Mutating a helical minibinder against a Vibrio transcriptional regulator

Target sequence: MNQSILFSDQVTWDDTTEMVEFHAHQSGMLIVCLVSLEKLAQLAYQKEVAKHEAVAIFDSVRFDIEEIAEALIEDESFDEQGKIIIR

Starting binder sequence: QAEEEELSDAEDRAAFNAFYEAFRPFARALLDNPDLSAEELARYIYELKQLIERFERYFADLASPKVKRFKRRMEKLLQYLRQLLQAKRQQ

Modelled complex:
Amino acid sequence: MNQSILFSDQVTWDDTTEMVEFHAHQSGMLIVCLVSLEKLAQLAYQKEVAKHEAVAIFDSVRFDIEEIAEALIEDESFDEQGKIIIR
Amino acid sequence: QAEEEELSDAEDRAAFNAFYEAFRPFARALLDNPDLSAEELARYIYELKQLIERFERYFADLASPKVKRFKRRMEKLLQYLRQLLQAKRQQ
């Protein structure tokens, strides 16, 4: 019954995947979410997004990214590590 | 894809963002304090209801999918808060 998905404020750059990492919580379970620079550029209507801009750009389009993540979580579209990947 | 601009008026986009920034503290509060008291839950429910009402009033004449999605997200959280309050009162 509890379907509420909560997103934490913290957003960080993940050097390993070269993506922006953010977190969702559903029913007390932590869900790691990652969004690519290419997707950030698309959402922000920019040709490209550099690493040093990524967190600021994420914040400017946060609602849209969280909506995508929520839809993927509800669709149970986790990767093999249980993460949500937005490319 | 998420390229569709659903709010064309710059004033409406700024207002939407302001409402979203006002909404974010509710999720933050729940994540920071997983055992809120009944009084705290009732206060958050009241405040979120007020936010939803102001949002509905501002966007009353807009049939944007983005507006509908955000309203649904706020309503889902309101429902969750009510469930938490109900559970707290049964303790």

The target was a Vibrio transcriptional regulator, or possibly one domain of it. The site combined an N-terminal loop carrying S4, L6 and D9, the nearby strand residue H25, and a helix on which R62 and F63 adjoined the acidic D64, E66, E67, E70 and E74. The 91-residue binder faced it mainly with helices 2 and 4. All structures and binding effects here were computed, not measured. Each mutant was made from the current lead, initially the starting binder, and compared with it.

1. The mutation was Q to E at position 83, in helix 4, where the glutamine had only grazed target M1. Afterward, the binder showed about the same predicted affinity as the current lead. E83 formed a hydrogen bond to target N2, which probably added little at a chain end where water could compete for it. The mutation was not kept.

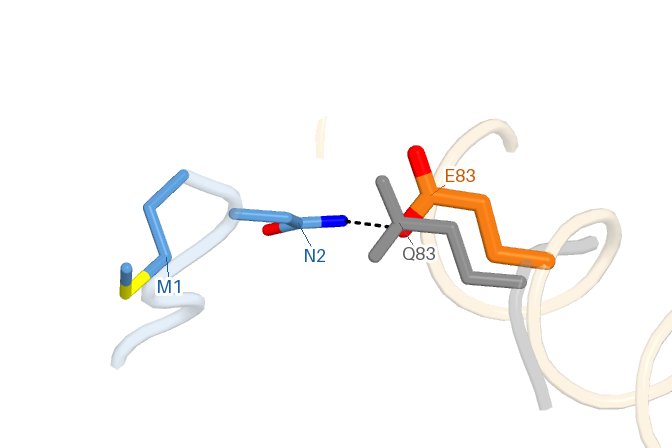
Q to E at position 83 beside target M1 and N2, with the old side chain gray, the new one orange and target residues blue. Each close-up shows one of several predicted models, with close polar atoms joined by dashes; the text follows the consensus of the predictions, so the two can differ.

2. This mutant combined R to N at position 28, in helix 2, with R to H at position 69, in helix 4. The arginines had formed salt bridges with target D9 and E67, respectively. The pair rendered the modelled binder less sticky and was dropped. N28 still hydrogen-bonded to D9, while H69 scarcely reached E67. Lost charge pairing was the likely cost, though the two contributions could not be separated.

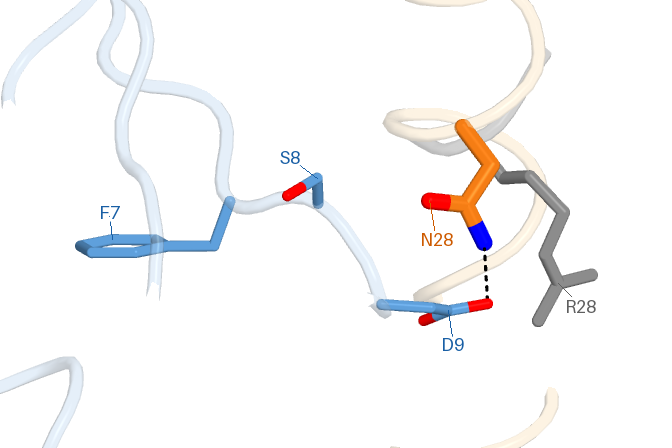
R to N at position 28, with target F7, S8 and D9.

3. The mutations were Q to H at position 1, which had no stable target contact, and L to T at position 31, in helix 2, where leucine had rested against target L6, S8 and H25. As a result, much predicted affinity was lost, and neither was kept. H1 also found no lasting partner. T31 retained L6 and H25 but lost S8, while binder A27 parted from target L6 and binder R73 from target F7. The small, polar threonine probably covered this patch less well.

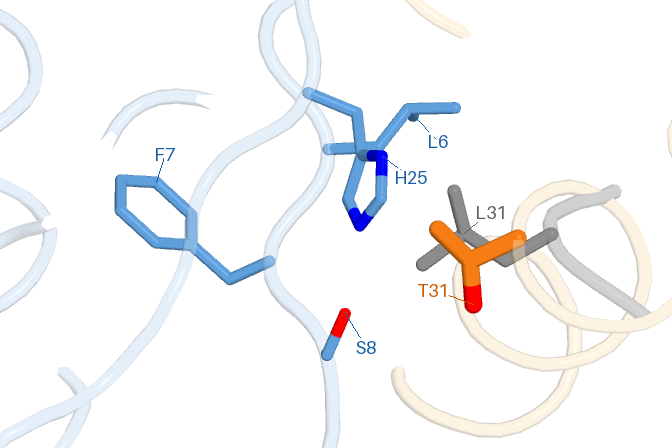
L to T at position 31, with target L6, F7, S8 and H25.

4. Helix 2 received R to D at position 24 and L to Y at position 31. R24 had formed a salt bridge with target D9 and lain against target R62 despite their like charges, while L31 had covered target L6, S8 and H25. With these mutations, the binder was expected to bind far less tightly, and both were discarded. No reliable bound arrangement emerged, so new contacts could not be read. Repulsion from D9 and crowding by the tyrosine were both plausible.

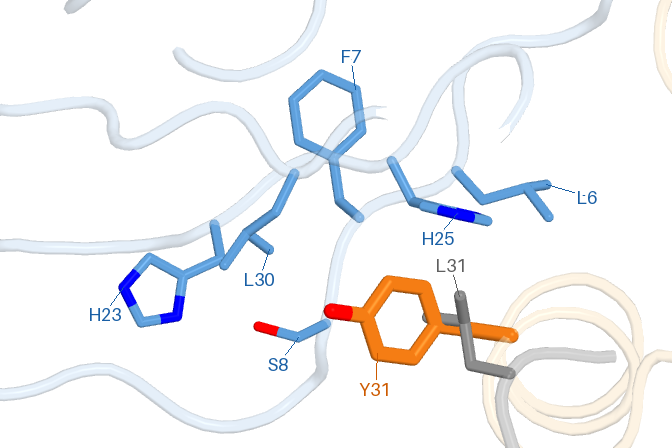
L to Y at position 31, with target L6, F7, S8, H23, H25 and L30.

5. The mutation was R to M at position 28, whose arginine had paired with target D9. Predicted affinity stood far below that of the current lead, so arginine stayed. M28 lay against D9 but could not form a salt bridge, and binder A27 and R73 lost touch with target L6 and F7, respectively. This isolated change suggested that D9 called for a positive partner, and that a long side chain alone was not enough.

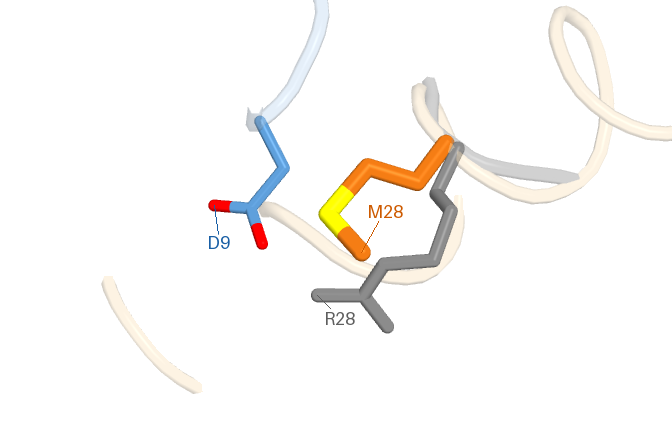
R to M at position 28, with target D9.

6. Helix 4 received K to M at position 76 and Y to L at position 80. K76 had made salt bridges with target E70 and E74, and Y80 had leaned on target N2 and S4. With both in place, the binder was predicted to underperform the current lead by a wide margin, and neither was kept. M76 had no stable contact, and L80 only brushed S4. Binder R73 traded target F7 for F63, and binder A27 left target L6. Losing the charge, the ring or both may have loosened this end of the helix.

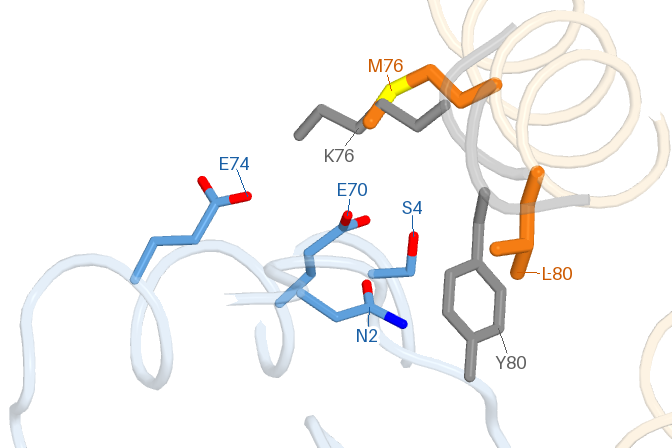
K to M at position 76 and Y to L at position 80, with target N2, S4, E70 and E74.

7. The mutation was F to D at position 70, in helix 4, where the ring had sat against target F63. Afterward, the binder showed a large loss in computed affinity, and the current lead was unchanged. The mutant could not be placed on the target with confidence. A short, charged side chain was presumably a poor partner for F63, since burying a carboxylate against a nonpolar ring is costly.

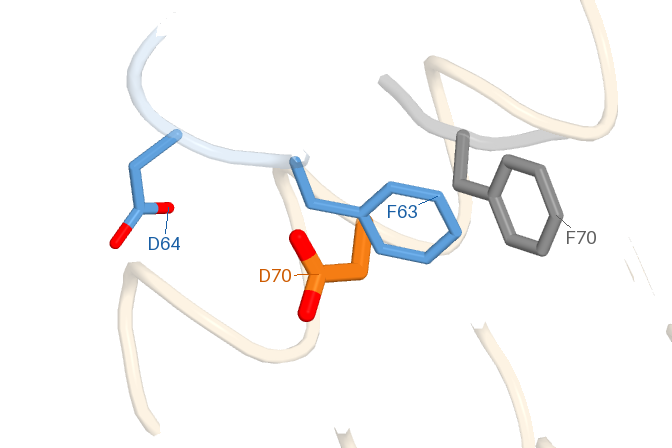
F to D at position 70, with target F63 and D64.

8. The mutation was A to E at position 27, in helix 2, where alanine had contacted target L6. It rendered the modelled binder stickier, and this mutant became the current lead. E27 kept the L6 contact but came near the like-charged target E66, and binder R73 lost target F7. These contacts did not explain the gain, although the longer side chain may have covered L6 better. The result also made loss of the F7 contact a weak explanation for the earlier declines.

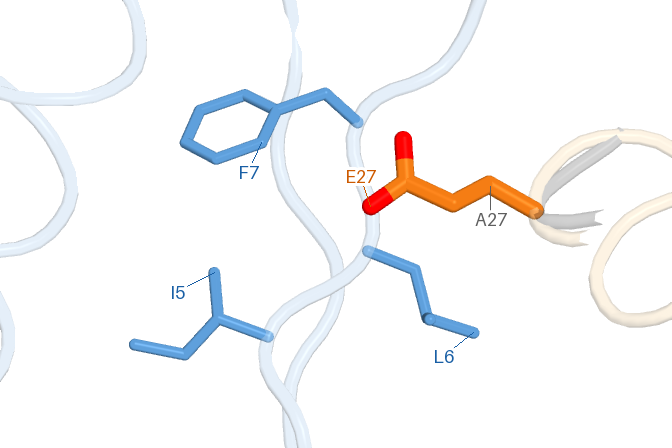
A to E at position 27, with target I5, L6 and F7.

9. On the lead now carrying E27, the mutation was F to K at position 70, the aromatic neighbour of target F63. As a result, a great deal of predicted affinity was lost, and phenylalanine stayed. K70 still lay against F63, but a flexible chain with a charged tip apparently could not replace the ring. Since both charges had fared poorly here, the position seemed to need a broad nonpolar surface.

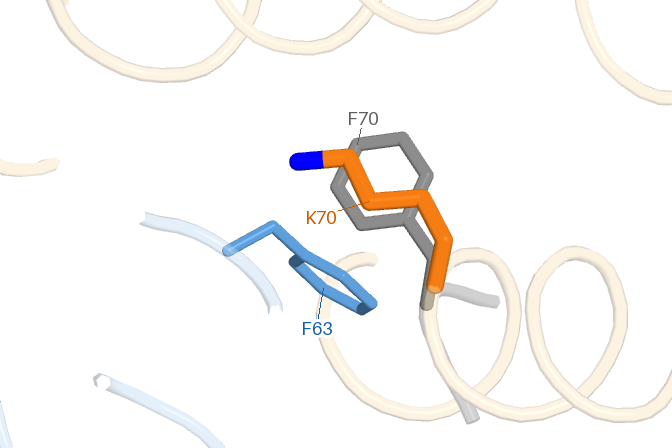
F to K at position 70, with target F63.

10. The mutation was L to F at position 31, where leucine had met target L6, S8 and H25. With it, the binder was expected to bind less tightly, so it was dropped. F31 kept those partners and added target F7 and A24. Binder R28 settled against target D9, but binder L30 lost target L6. The bulkier ring may have displaced its neighbour, reaching more of the target while fitting less well.

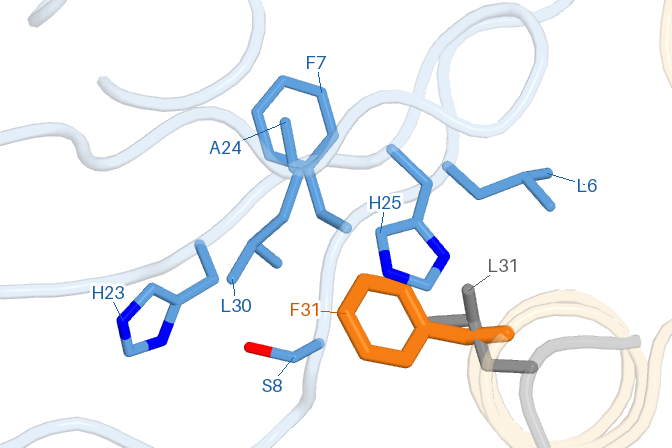
L to F at position 31, with target residues including L6, F7, S8, A24 and H25.

11. This mutant combined E to R at position 4, in helix 1, with E to Q at position 27. E4 had lacked a stable contact, while E27 had rested on target L6 near target E66. Predicted affinity stood about level with that of the current lead, which was retained. R4 skimmed target Y45, and Q27 kept L6 while adding a hydrogen bond to the backbone of target F7. Negative charge at position 27 therefore seemed dispensable, unless the mutations had offset each other.

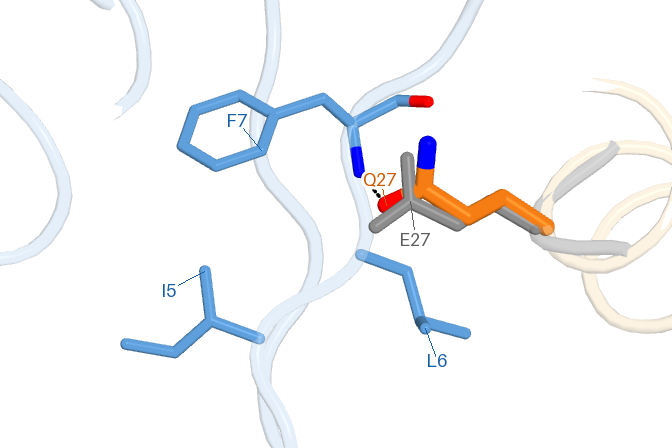
E to Q at position 27, with target I5, L6 and F7.

12. The mutations were E to I at position 3, in helix 1, and Y to H at position 80. In the current lead, E3 had no lasting partner and Y80 lay against target S4. With both in place, the binder was predicted to underperform that lead, and they were set aside. I3 remained unengaged, while H80 shifted to target N2 and hydrogen-bonded to it. That bond perhaps failed to make up for the larger ring's contact with S4.

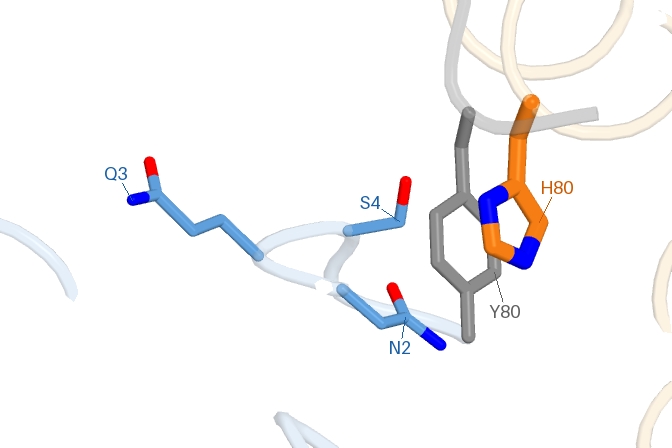
Y to H at position 80, with target N2, Q3 and S4.

13. This mutant paired R to Y at position 28 with Y to S at position 80, replacing the partners of target D9 and S4, respectively. Afterward, the binder showed a large predicted loss in affinity, and neither was kept. Y28 lay along target S8 and D9 and hydrogen-bonded to D9, while S80 hardly reached S4. Binder K76 lost its bridge to target E74, and binder R73 its close fit against target E66. The missing charge and the missing ring could each have contributed.

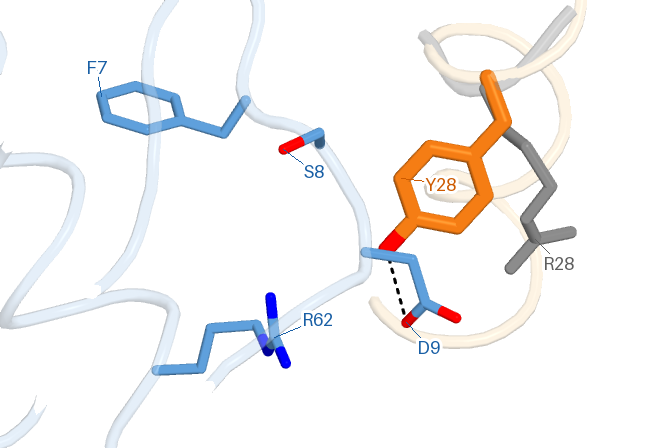
R to Y at position 28, with target F7, S8, D9 and R62.

14. The mutations were R to Q at position 24 and L to M at position 77, in helix 4. R24 had engaged target D9 and R62, whereas L77 had only brushed target L6. They rendered the modelled binder far less sticky and were dropped. Q24 lost the D9 salt bridge and scarcely met R62, M77 stayed marginal, and binder K76 lost its bridges to target E70 and E74. The lost ion pairs were a likely cause, though either mutation might have disturbed K76.

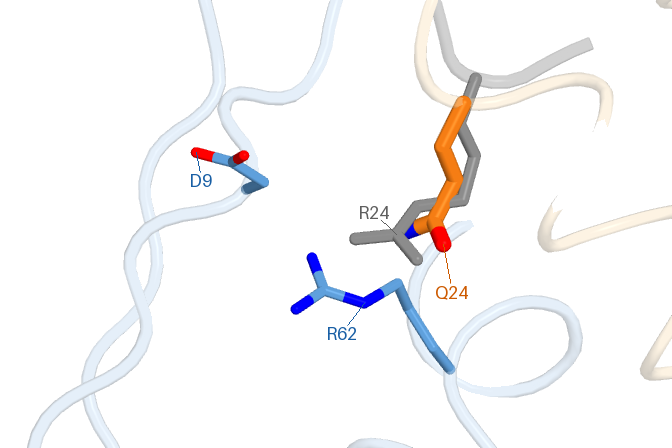
R to Q at position 24, with target D9 and R62.

15. This mutant combined Y to F at position 20, in helix 2, with R to Q at position 69. Y20 had lain against target R62 and F63 and hydrogen-bonded to target E66, while R69 had formed a salt bridge with target E67. As a result, predicted affinity was gained, and the mutant became the current lead. F20 kept R62 and F63 without the hydrogen bond, and Q69 only grazed F63 and E67. The contacts offered no clear explanation. The polar groups may have cost more to strip of water than they returned, but neither mutation could be credited alone.

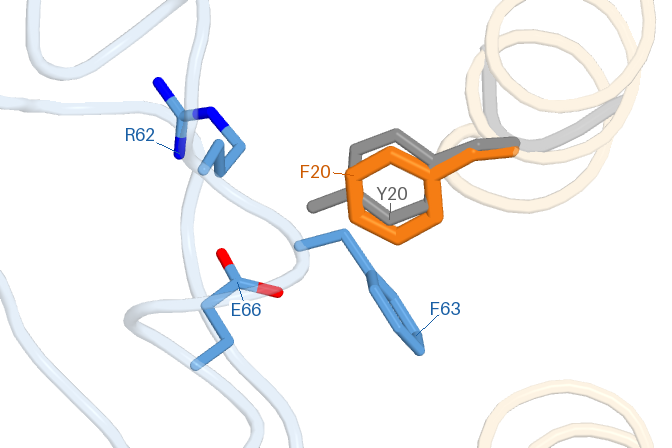
Y to F at position 20, with target R62, F63 and E66.

16. On the lead carrying F20, E27 and Q69, the mutation was K to Q at position 66, in helix 4. The lysine had run along target F63 and formed a salt bridge with target D64. With glutamine, the binder was expected to bind less tightly, so lysine stayed. Q66 kept F63 but lost the bridge, and closer contact of binder Q69 with target F63 and E67 apparently did not compensate.

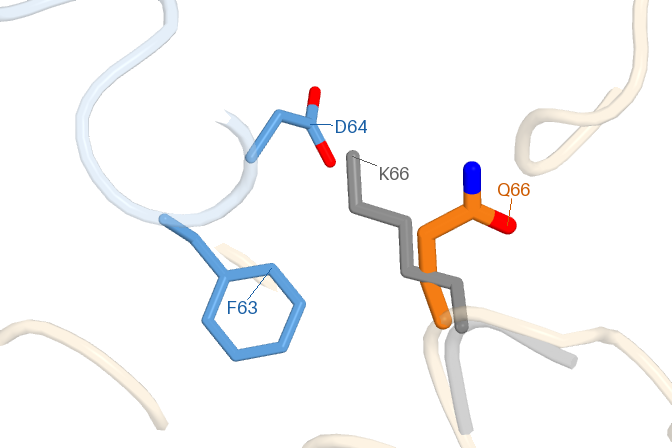
K to Q at position 66, with target F63 and D64.

The best design carried Y to F at position 20, A to E at position 27 and R to Q at position 69. It was predicted to bind far better than the starting binder, and its interface was modelled with confidence.

Final binder sequence: QAEEEELSDAEDRAAFNAFFEAFRPFERALLDNPDLSAEELARYIYELKQLIERFERYFADLASPKVKQFKRRMEKLLQYLRQLLQAKRQQ

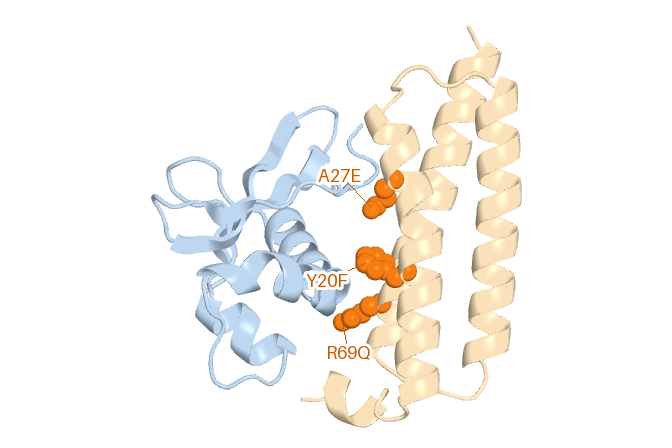
The final complex, with the target pale blue, the binder pale orange and side chains that differ from the start as orange spheres.

Overall, the predictions favored nonpolar contacts around target F63 and L6, bordered by positive charge. Binder F16, F20 and F70 gathered around F63, with phenylalanine strongly preferred to either charge at position 70. Binder E27, L30 and L31 covered L6. Position 27 suited glutamate or apparently glutamine, and position 31 suited leucine over the smaller polar and larger aromatic residues tried. Binder Y80 near target S4 also seemed worth keeping, though it was only changed alongside other residues.

The favored charge pairs were binder R24 and R28 with target D9, binder K66 with target D64, and binder K76 with target E70 and E74, the clearest evidence being for R28 and K66. Binder R73 bridged target E66 and E67 but was never varied. The predictions argued against neutralizing the tested partners of D9, D64, E70 and E74, or accepting a hydrogen bond in place of their salt bridges. The tyrosine hydroxyl at position 20 and the charge at position 69, by contrast, could be given up together for a predicted gain.